# Minibinder variants against a Pseudomonas response regulatory domain-containing protein

The target is a response regulatory domain-containing protein from Pseudomonas.

Target sequence: MIVTWEGFLPIEGFVIVIEDDPTLRALMEEIVSDVGGTAISFGTADDALTYLLQTHEQCRLVIVDYGLPGQIQGIEFIEMVGSRWPSTSAILTSGYLIDPETIPASSIYLHKPWSLDDLVNAMASLLQPGCTVHKA

Starting binder sequence: VEVLITLDEDEALTDEKLRLWQEAQRTGTEAAKRAWRRALRKYLKRYRRVRAHGYKGFDEYFRALQ

Modelled complex:
């Protein structure tokens, strides 16, 4: 089954996925793994932030849902990460229409339902701008 | 320069939040989870106060104090 993506450069650091639906969360982990990344996933941004504050390993990318259970929502999480870890890129996902003015400028927004291609292309845009990728 | 939080307070809040998170993971009890959620709420209150004063977060705030 494994779809391979040619043109992806090595991903230094892990990728955080924050999605409260366990089925979609598992799919997103698989997509990250398919492009050579190491995924660490959470159902809340509360847990993800706490993990990030304790780890010494680099987080390269966060993929975070807009609406989440807990005390931290997706946009605030991206702002916290951008301030604390400025080299970490962000993708915001949402099933709601979002005012573009509220989306952090350094992040890519994906409206649900997004395709596997949409997510992979968003990752490539942030991780390796100007370097195209394609399915093998 | 207004002092909104000291480095000692930041360390204490971070340590408390982390300790309680680890306890909630270890035990799985609702009491431990509630304690962790309260500690996180205290941490976030300070973060949001720092943001309300125009800083992007704790790192920018502490750099401005120096």
């Amino acid at each position: 089954m494994i779809v391979t993506w040619e043109g992806f450069l090595p991903i230094e650091g892990f990728v955080i996925v924050i999605e409260d639906d366990p089925t979609l969360r598992a799919l997103m982990e698989e997509i990250v793994s398919d492009v050579g990344g190491t995924a660490i996933s959470f159902g809340t941004a509360d847990d993800a932030l706490t993990y990030l504050l304790q780890t010494h390993e680099q987080c390269r990318l966060v993929i975070v849902d807009y609406g989440l259970p807990g005390q931290i929502q997706g946009i605030e999480f991206i702002e916290m990460v951008g301030s604390r870890w400025p080299s970490t890129s962000a993708i915001l996902t949402s099933g709601y229409l979002i005012d573009p003015e509220t989306i952090p400028a350094s992040s890519i927004y994906l409206h649900k339902p997004w395709s596997l291609d949409d997510l992979v292309n968003a990752m490539a845009s942030l991780l390796q701008p100007g370097c195209t990728v394609h399915k093998a | 320069v207004e002092v909104l939080i000291t480095l000692d307070e930041d360390e204490a809040l971070t340590d408390e939040k982390l300790r309680l998170w680890q306890e909630a993971q270890r035990t799985g009890t609702e009491a431990a989870k509630r304690a962790w959620r309260r500690a996180l709420r205290k941490y976030l209150k300070r973060y949001r106060r720092v943001r309300a004063h125009g800083y992007k977060g704790f790192d920018e705030y502490f750099r401005a104090l120096q």

Every structure and binding outcome here comes from prediction, and none has been measured.

## Helix 2 and the loop beyond it

Predicted binding to the target, given R51L+K56L, drops sharply. In the starting design, which is the first parent, Arg51 on helix 2 forms a salt bridge with target Glu79, and Lys56 in the following loop grazes target Ser83. The mutant cannot be placed on the target with confidence. Leucine offers a carboxylate no countercharge, so the lost bridge is a plausible cause, although this design does not separate the two mutations.

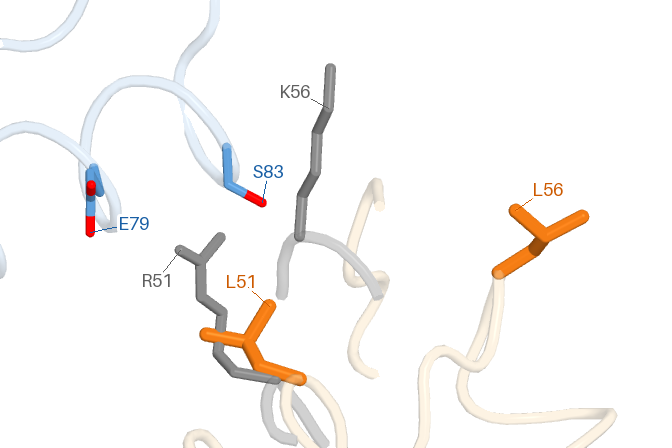
R51L+K56L beside target Glu79 and Ser83, with old side chains in gray, new ones in orange and target residues in blue. Here and below, any dashes link polar atoms that lie close in one sampled model; some don't hold up in repeat predictions, and the text doesn't count them.

In mutant K56S, predicted binding is roughly preserved, and the parent stays. Where the lysine only brushes target Ser83, binder Ser56 makes a hydrogen bond to it through its own backbone. The positive charge here seems dispensable, which casts more suspicion on R51L in the previous design, though a leucine in the loop could carry its own cost.

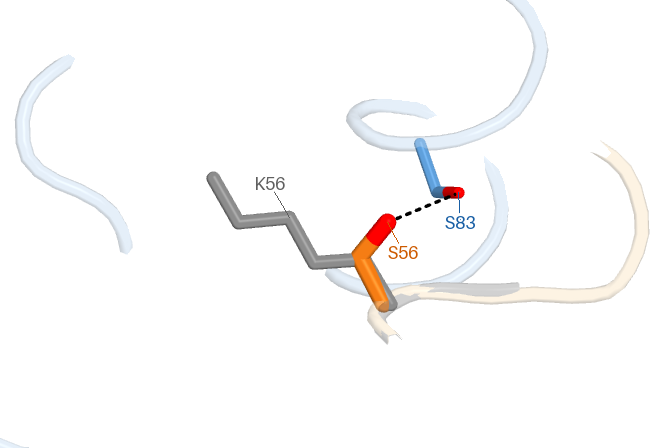
K56S next to target Ser83.

For Y43L+L44I, the model expects binding to fall steeply. On the parent's helix 2, Tyr43 lightly touches target Leu49, Leu53 and Met80, while Leu44 nestles against target Gln71, Ile72 and Met80. No reliable bound arrangement emerges for the mutant. Isoleucine branches closer to the backbone than leucine and may fit this patch poorly, but removing the tyrosine ring could also contribute.

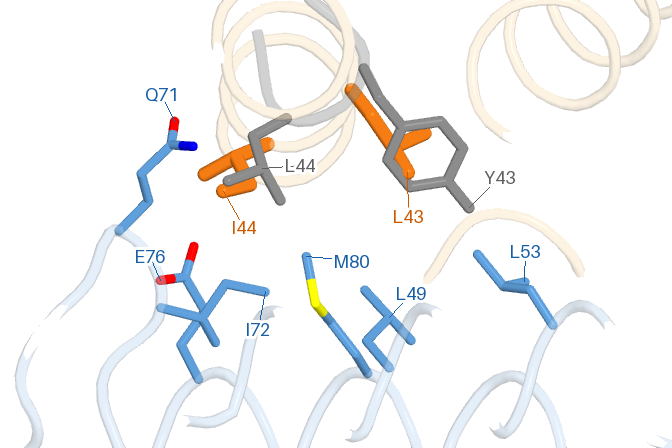
Y43L+L44I among target Leu49, Leu53, Gln71, Ile72, Glu76 and Met80.

The verdict on L44F is greatly reduced predicted binding. The packing of binder Leu44 against target Gln71, Ile72 and Met80 gives way to a complex too uncertain to interpret, this time through a single mutation. Phenylalanine is still hydrophobic, so the likely problem is shape: a broad, rigid ring may not fit the space that leucine fills.

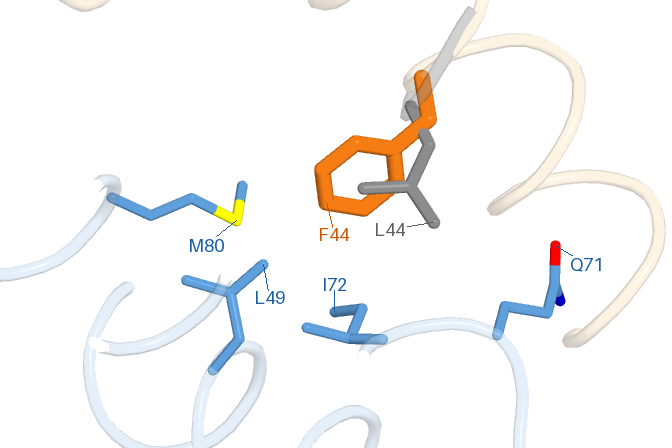
L44F laid onto the parent's pose, with target Leu49, Gln71, Ile72 and Met80.

Modelled binding, given L40V, drops. Binder Leu40, a helical turn before Leu44, spans target Asp46 and Gln71, whereas the shorter valine reaches only Asp46. Binder Trp36 gains a hydrogen bond to target Thr50, and binder Tyr43 settles on target Leu49, but these gains do not compensate. The loss may reflect valine's shorter reach or its weaker preference for helices.

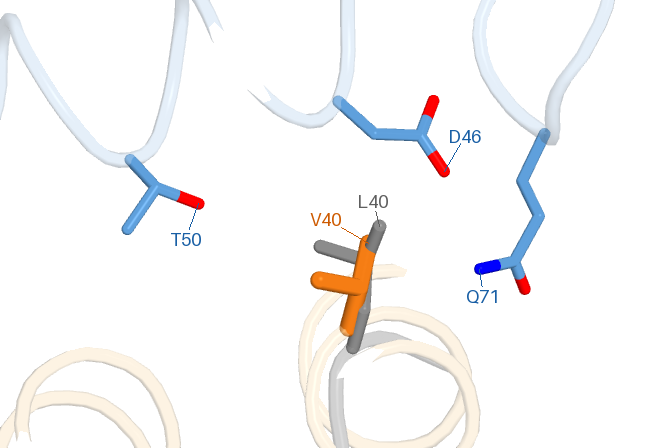
L40V with target Asp46, Thr50 and Gln71.

Mutant R41K leaves computed binding essentially preserved and is not carried forward. At this helix 2 position, arginine and lysine both merely skim target Gln71. The swap retains a long, positively charged side chain, and nothing here appears to need the guanidinium group of arginine.

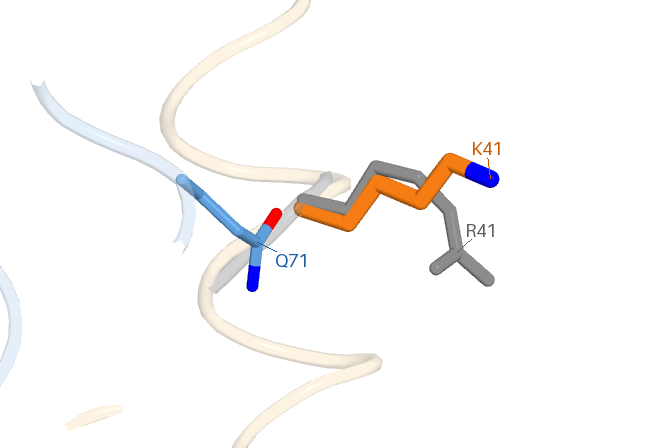
R41K beside target Gln71.

For K56T, the model expects binding to hold, and the parent is retained. Binder Thr56 replaces the lysine's glancing contact with hydrogen bonding to target Ser83 from both backbone and side chain. Such bonds may bring little net gain in a loop where water can satisfy the same groups.

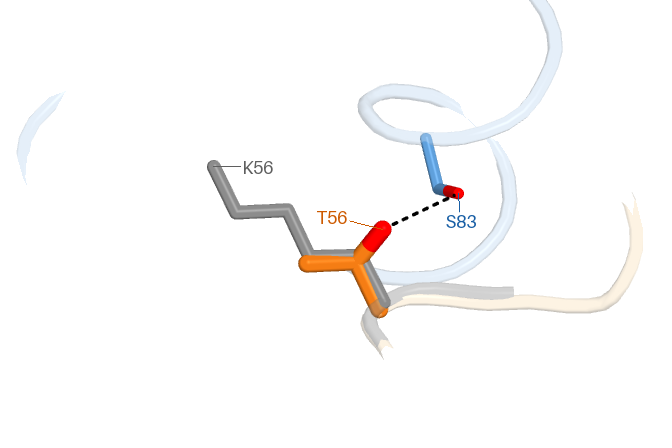
K56T beside target Ser83.

The verdict on R37K is about unchanged predicted binding, so it is also set aside. Binder Arg37 on helix 2 hydrogen bonds to target Gln71 through its backbone, and Lys37 does the same. A main-chain contact does not depend directly on the tip of the side chain, which probably explains why this conservative swap is tolerated.

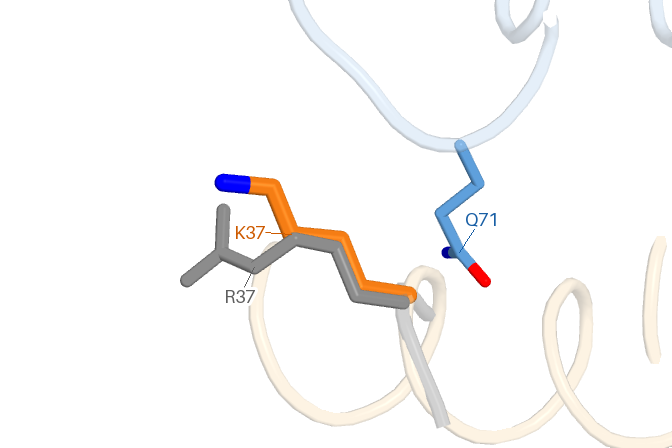
R37K with target Gln71.

## Helix 1 and the target helix bearing Thr50

Predicted binding, given L18V, rises substantially, and this design becomes the parent. Binder Leu18 on helix 1 rests against target Gln54, and Val18 keeps that partner, so the contacts alone do not explain the size of the gain. One possibility is that the more compact side chain lets helix 1 sit more comfortably along the target helix.

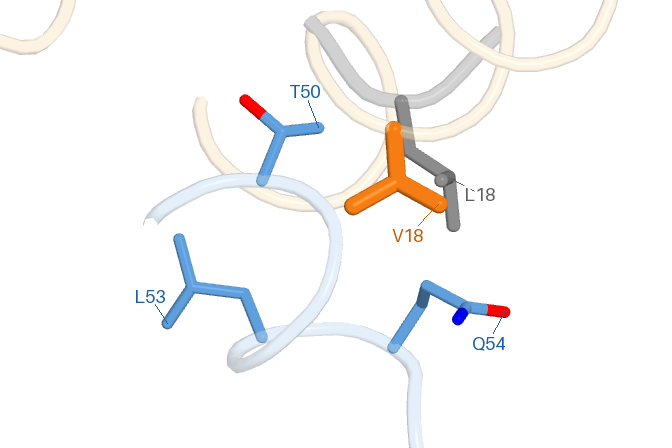
L18V facing target Thr50, Leu53 and Gln54.

In mutant W21R, predicted binding is severely diminished. The new parent's Trp21, on helix 1, hydrogen bonds to target Asp47 and lies against target Thr50, Tyr51 and Gln54. With arginine, the model finds no convincing way to dock the binder. Arginine could in principle pair with the aspartate, but it apparently cannot replace the broad, rigid packing surface of the indole ring.

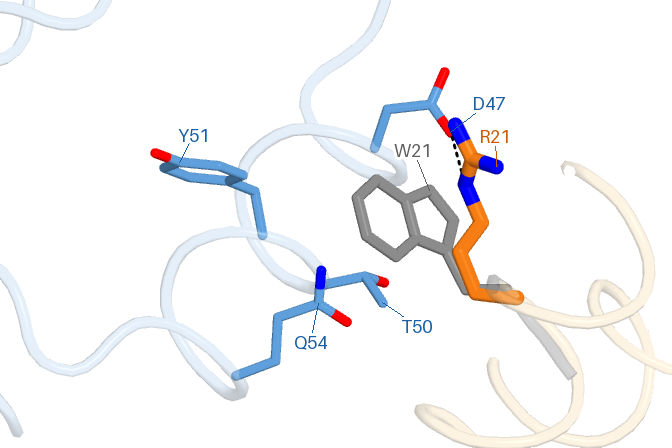
W21R with target Asp47, Thr50, Tyr51 and Gln54.

For W21H, the model expects binding to fall a long way. Binder His21 keeps the hydrogen bond to target Asp47 and the contact with Thr50, but its smaller ring no longer covers target Tyr51 or Gln54. A new hydrogen bond from binder Gln22 to target Gln54 does not rescue it. Since the bond to the aspartate survives, much of the tryptophan's value probably lies in its wide packing.

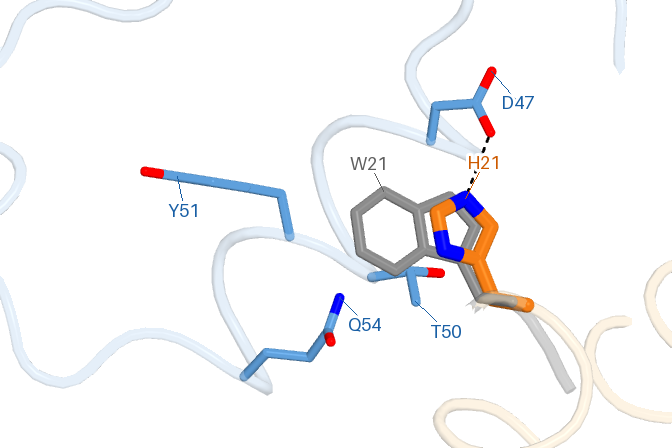
W21H with target Asp47, Thr50, Tyr51 and Gln54.

## Polar contacts at target Gln71, Ser83, Asp47 and Arg84

The verdict on R41V is reduced binding in the model. Binder Val41 packs against target Gln71, which the arginine hardly reaches, but the backbone hydrogen bond from binder Arg37 to that same glutamine disappears. The new nonpolar contact may shift the glutamine away from a more useful polar one.

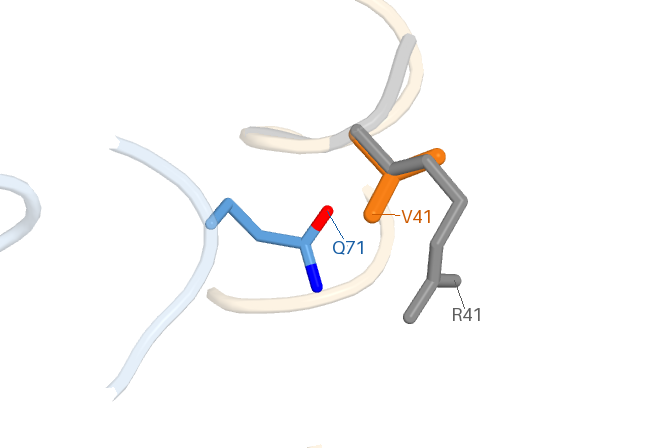
R41V next to target Gln71.

Computed binding, given K56Y, drops. In the current parent, the backbone of Lys56 hydrogen bonds to target Ser83, and tyrosine trades this for packing against target Gly82 and Ser83. Since serine and threonine are tolerated on the earlier parent, the bulky ring is a likelier cause than the missing charge, perhaps because it changes how the loop sits.

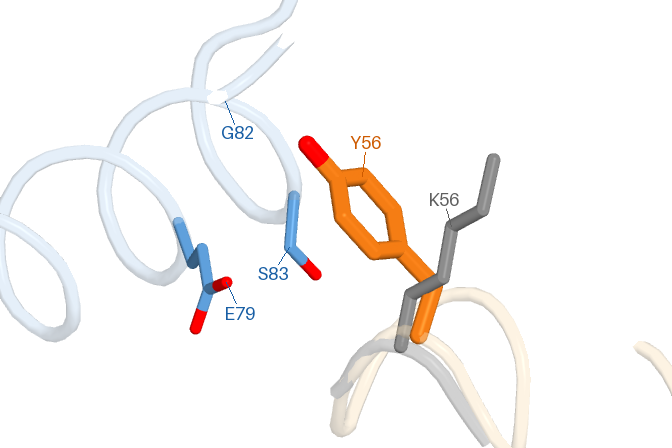
K56Y near target Glu79, Gly82 and Ser83.

Mutant W36K shows diminished predicted binding. Binder Trp36 on helix 2 lies across target Asp46 and Asp47, whereas Lys36 forms a salt bridge with the latter. Binder Trp21 meanwhile loses its hydrogen bond to target Asp47 and its contact with Tyr51. New packing of binder Tyr43 on target Leu49 and Leu53, and of binder Tyr47 on target Glu76, does not make up the difference. Lysine matches the local charge, but it removes a large ring and may compete with binder Trp21 for the aspartate.

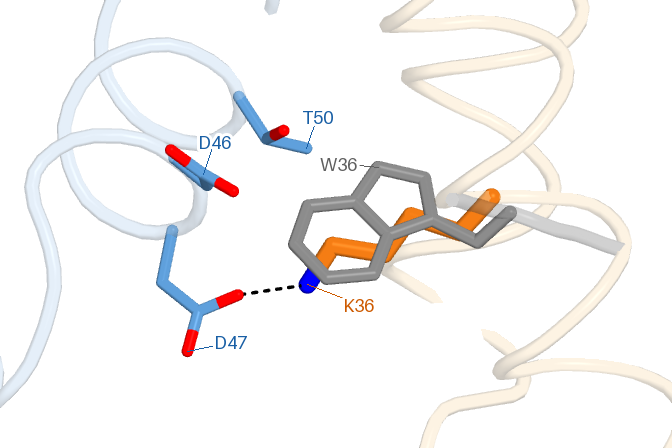
W36K with target Asp46, Asp47 and Thr50.

For D59Q, the model expects binding to hold, and the parent stays. Binder Asp59 on helix 3 forms a salt bridge with target Arg84, while the neutral glutamine simply leans on that arginine. Either this charge pair contributes little or the new packing makes up for it.

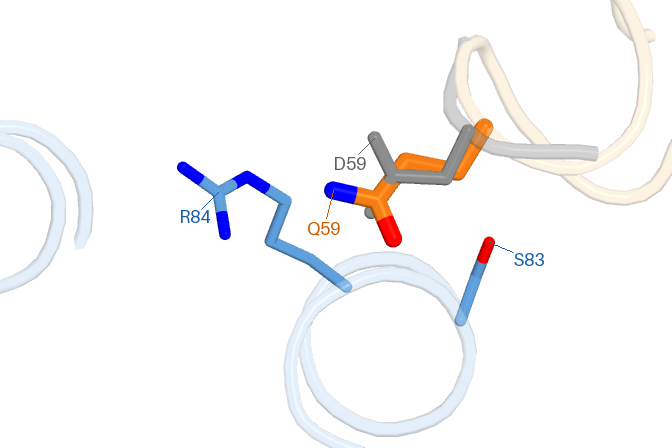
D59Q beside target Ser83 and Arg84.

The verdict on R41M is reduced predicted binding. Like valine, binder Met41 turns a faint touch on target Gln71 into packing, and the backbone bond from binder Arg37 to that residue is again lost. Binder Tyr43 gains contact with target Leu53 without offsetting the decline. Two differently shaped hydrophobic residues behave alike while lysine is tolerated, which suggests that this position prefers a charged side chain that leaves the glutamine undisturbed.

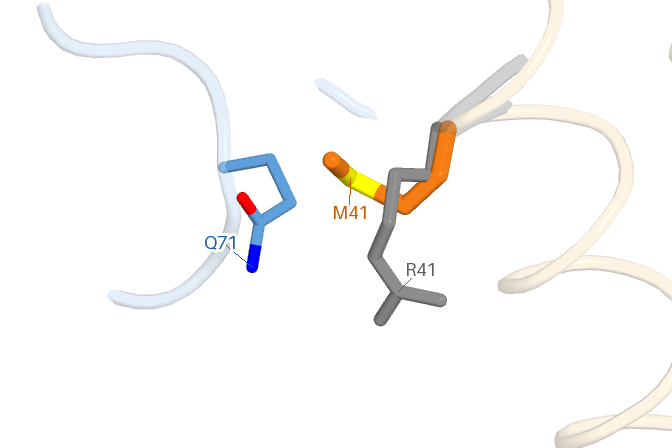
R41M next to target Gln71.

## Along helices 1 and 2

Predicted binding, given K17V, rises, and the mutation joins L18V in the parent. Binder Lys17 on helix 1 only grazes target Thr50 and Leu53, whereas Val17 packs against the threonine, whose methyl group suits a small nonpolar neighbor. Binder Thr14 and Val18 now reach target Leu53, and binder Gln22 hydrogen bonds to target Gln54. In exchange, binder Trp21 loses contact with target Gln54, binder Leu40 leaves target Gln71, and binder Lys56 gives up its backbone bond to target Ser83. The gain plausibly comes from a better seating of helix 1 as a whole.

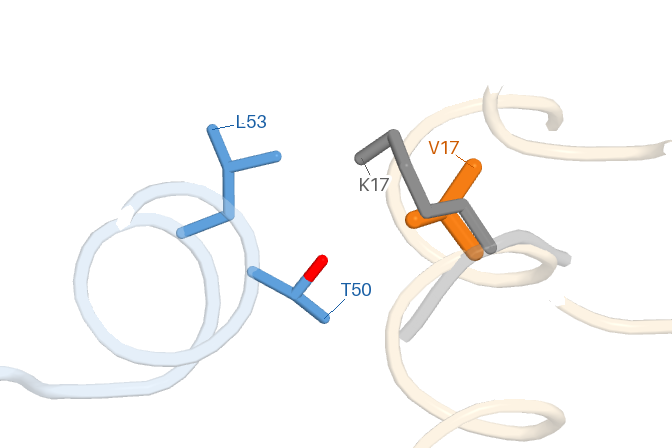
K17V facing target Thr50 and Leu53.

In mutant L44D+Y47F, modelled binding is greatly diminished. Binder Asp44 keeps the leucine's contact with target Met80, but loses target Gln71 and Ile72 and puts a negative charge close to target Glu76. Binder Phe47 retains the tyrosine's packing on target Met80 and adds Glu79. Binder Arg48 loses its hydrogen bond to the backbone of target Gln71, while binder Asp10 gains a salt bridge with target Arg84 and binder Leu40 meets target Ile72. Charge repulsion and lost packing at binder position 44 are the likeliest causes, although neither mutation is tested alone.

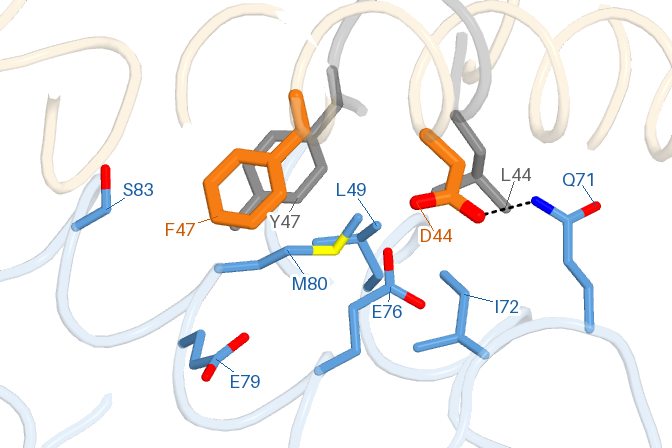
L44D+Y47F among target Leu49, Gln71, Ile72, Glu76, Glu79, Met80 and Ser83.

For D10H+R46A, the model expects binding to rise, and both mutations are kept. Neither binder position 10 on helix 1 nor position 46 on helix 2 makes a consistent contact with the target, before or after. Binder Trp21 regains target Gln54, and binder Tyr43 loses target Leu49. These shifts do not clearly explain the improvement. An indirect effect on the binder's helices is possible, and neither mutation can be credited separately.

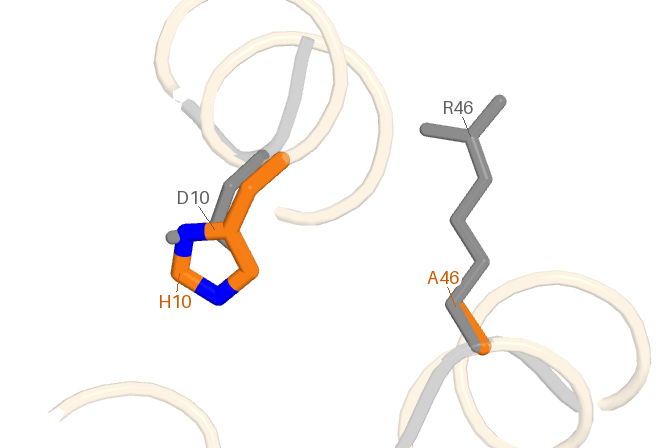
D10H+R46A, with no target residue close enough to be drawn.

## The whole interface

The best design overall is D10H+K17V+L18V+R46A. It is predicted to bind far better than the starting design, and its interface is modelled with confidence.

Final binder sequence: VEVLITLDEHEALTDEVVRLWQEAQRTGTEAAKRAWRRALRKYLKAYRRVRAHGYKGFDEYFRALQ

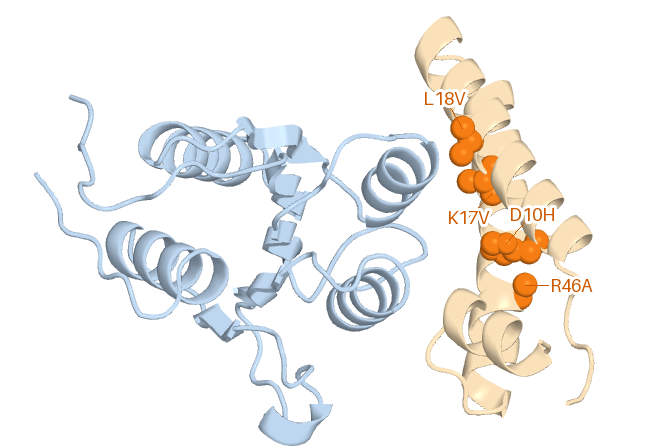
The final complex, with the target in pale blue, the binder in pale orange and side chains that differ from the start as orange spheres.

On binder helix 1, the predictions favor compact nonpolar side chains beside a large aromatic one. Val17 and Val18, together with Thr14, cover target Thr50, Leu53 and Gln54, and binder Gln22 adds a hydrogen bond to the last of these. Binder position 21 does best with tryptophan, which combines a hydrogen bond to target Asp47 with broad packing.

On binder helix 2, they favor tryptophan at 36 and leucine at 40 against target Asp46, and leucine at 44 against target Gln71, Ile72 and Met80. Arginine or lysine suits binder positions 37 and 41. The best design also retains Tyr43 and Tyr47 for packing, with Arg48 and Arg51 paired to target Glu76 and Glu79, though no single mutation tests these four. Away from the contacts, binder His10 and Ala46 are favored as a pair.

The predictions argue against replacing Trp21 or Trp36 of the binder with a basic residue, shrinking the ring at 21, shortening Leu40, making 41 hydrophobic, or placing a ring or probably an acid at 44. Binder position 56 accepts lysine, serine or threonine but does worse with tyrosine, and 59 accepts aspartate or glutamine. Throughout, an added hydrogen bond or salt bridge is no guarantee of better predicted binding, especially when it comes at the cost of well-fitted packing.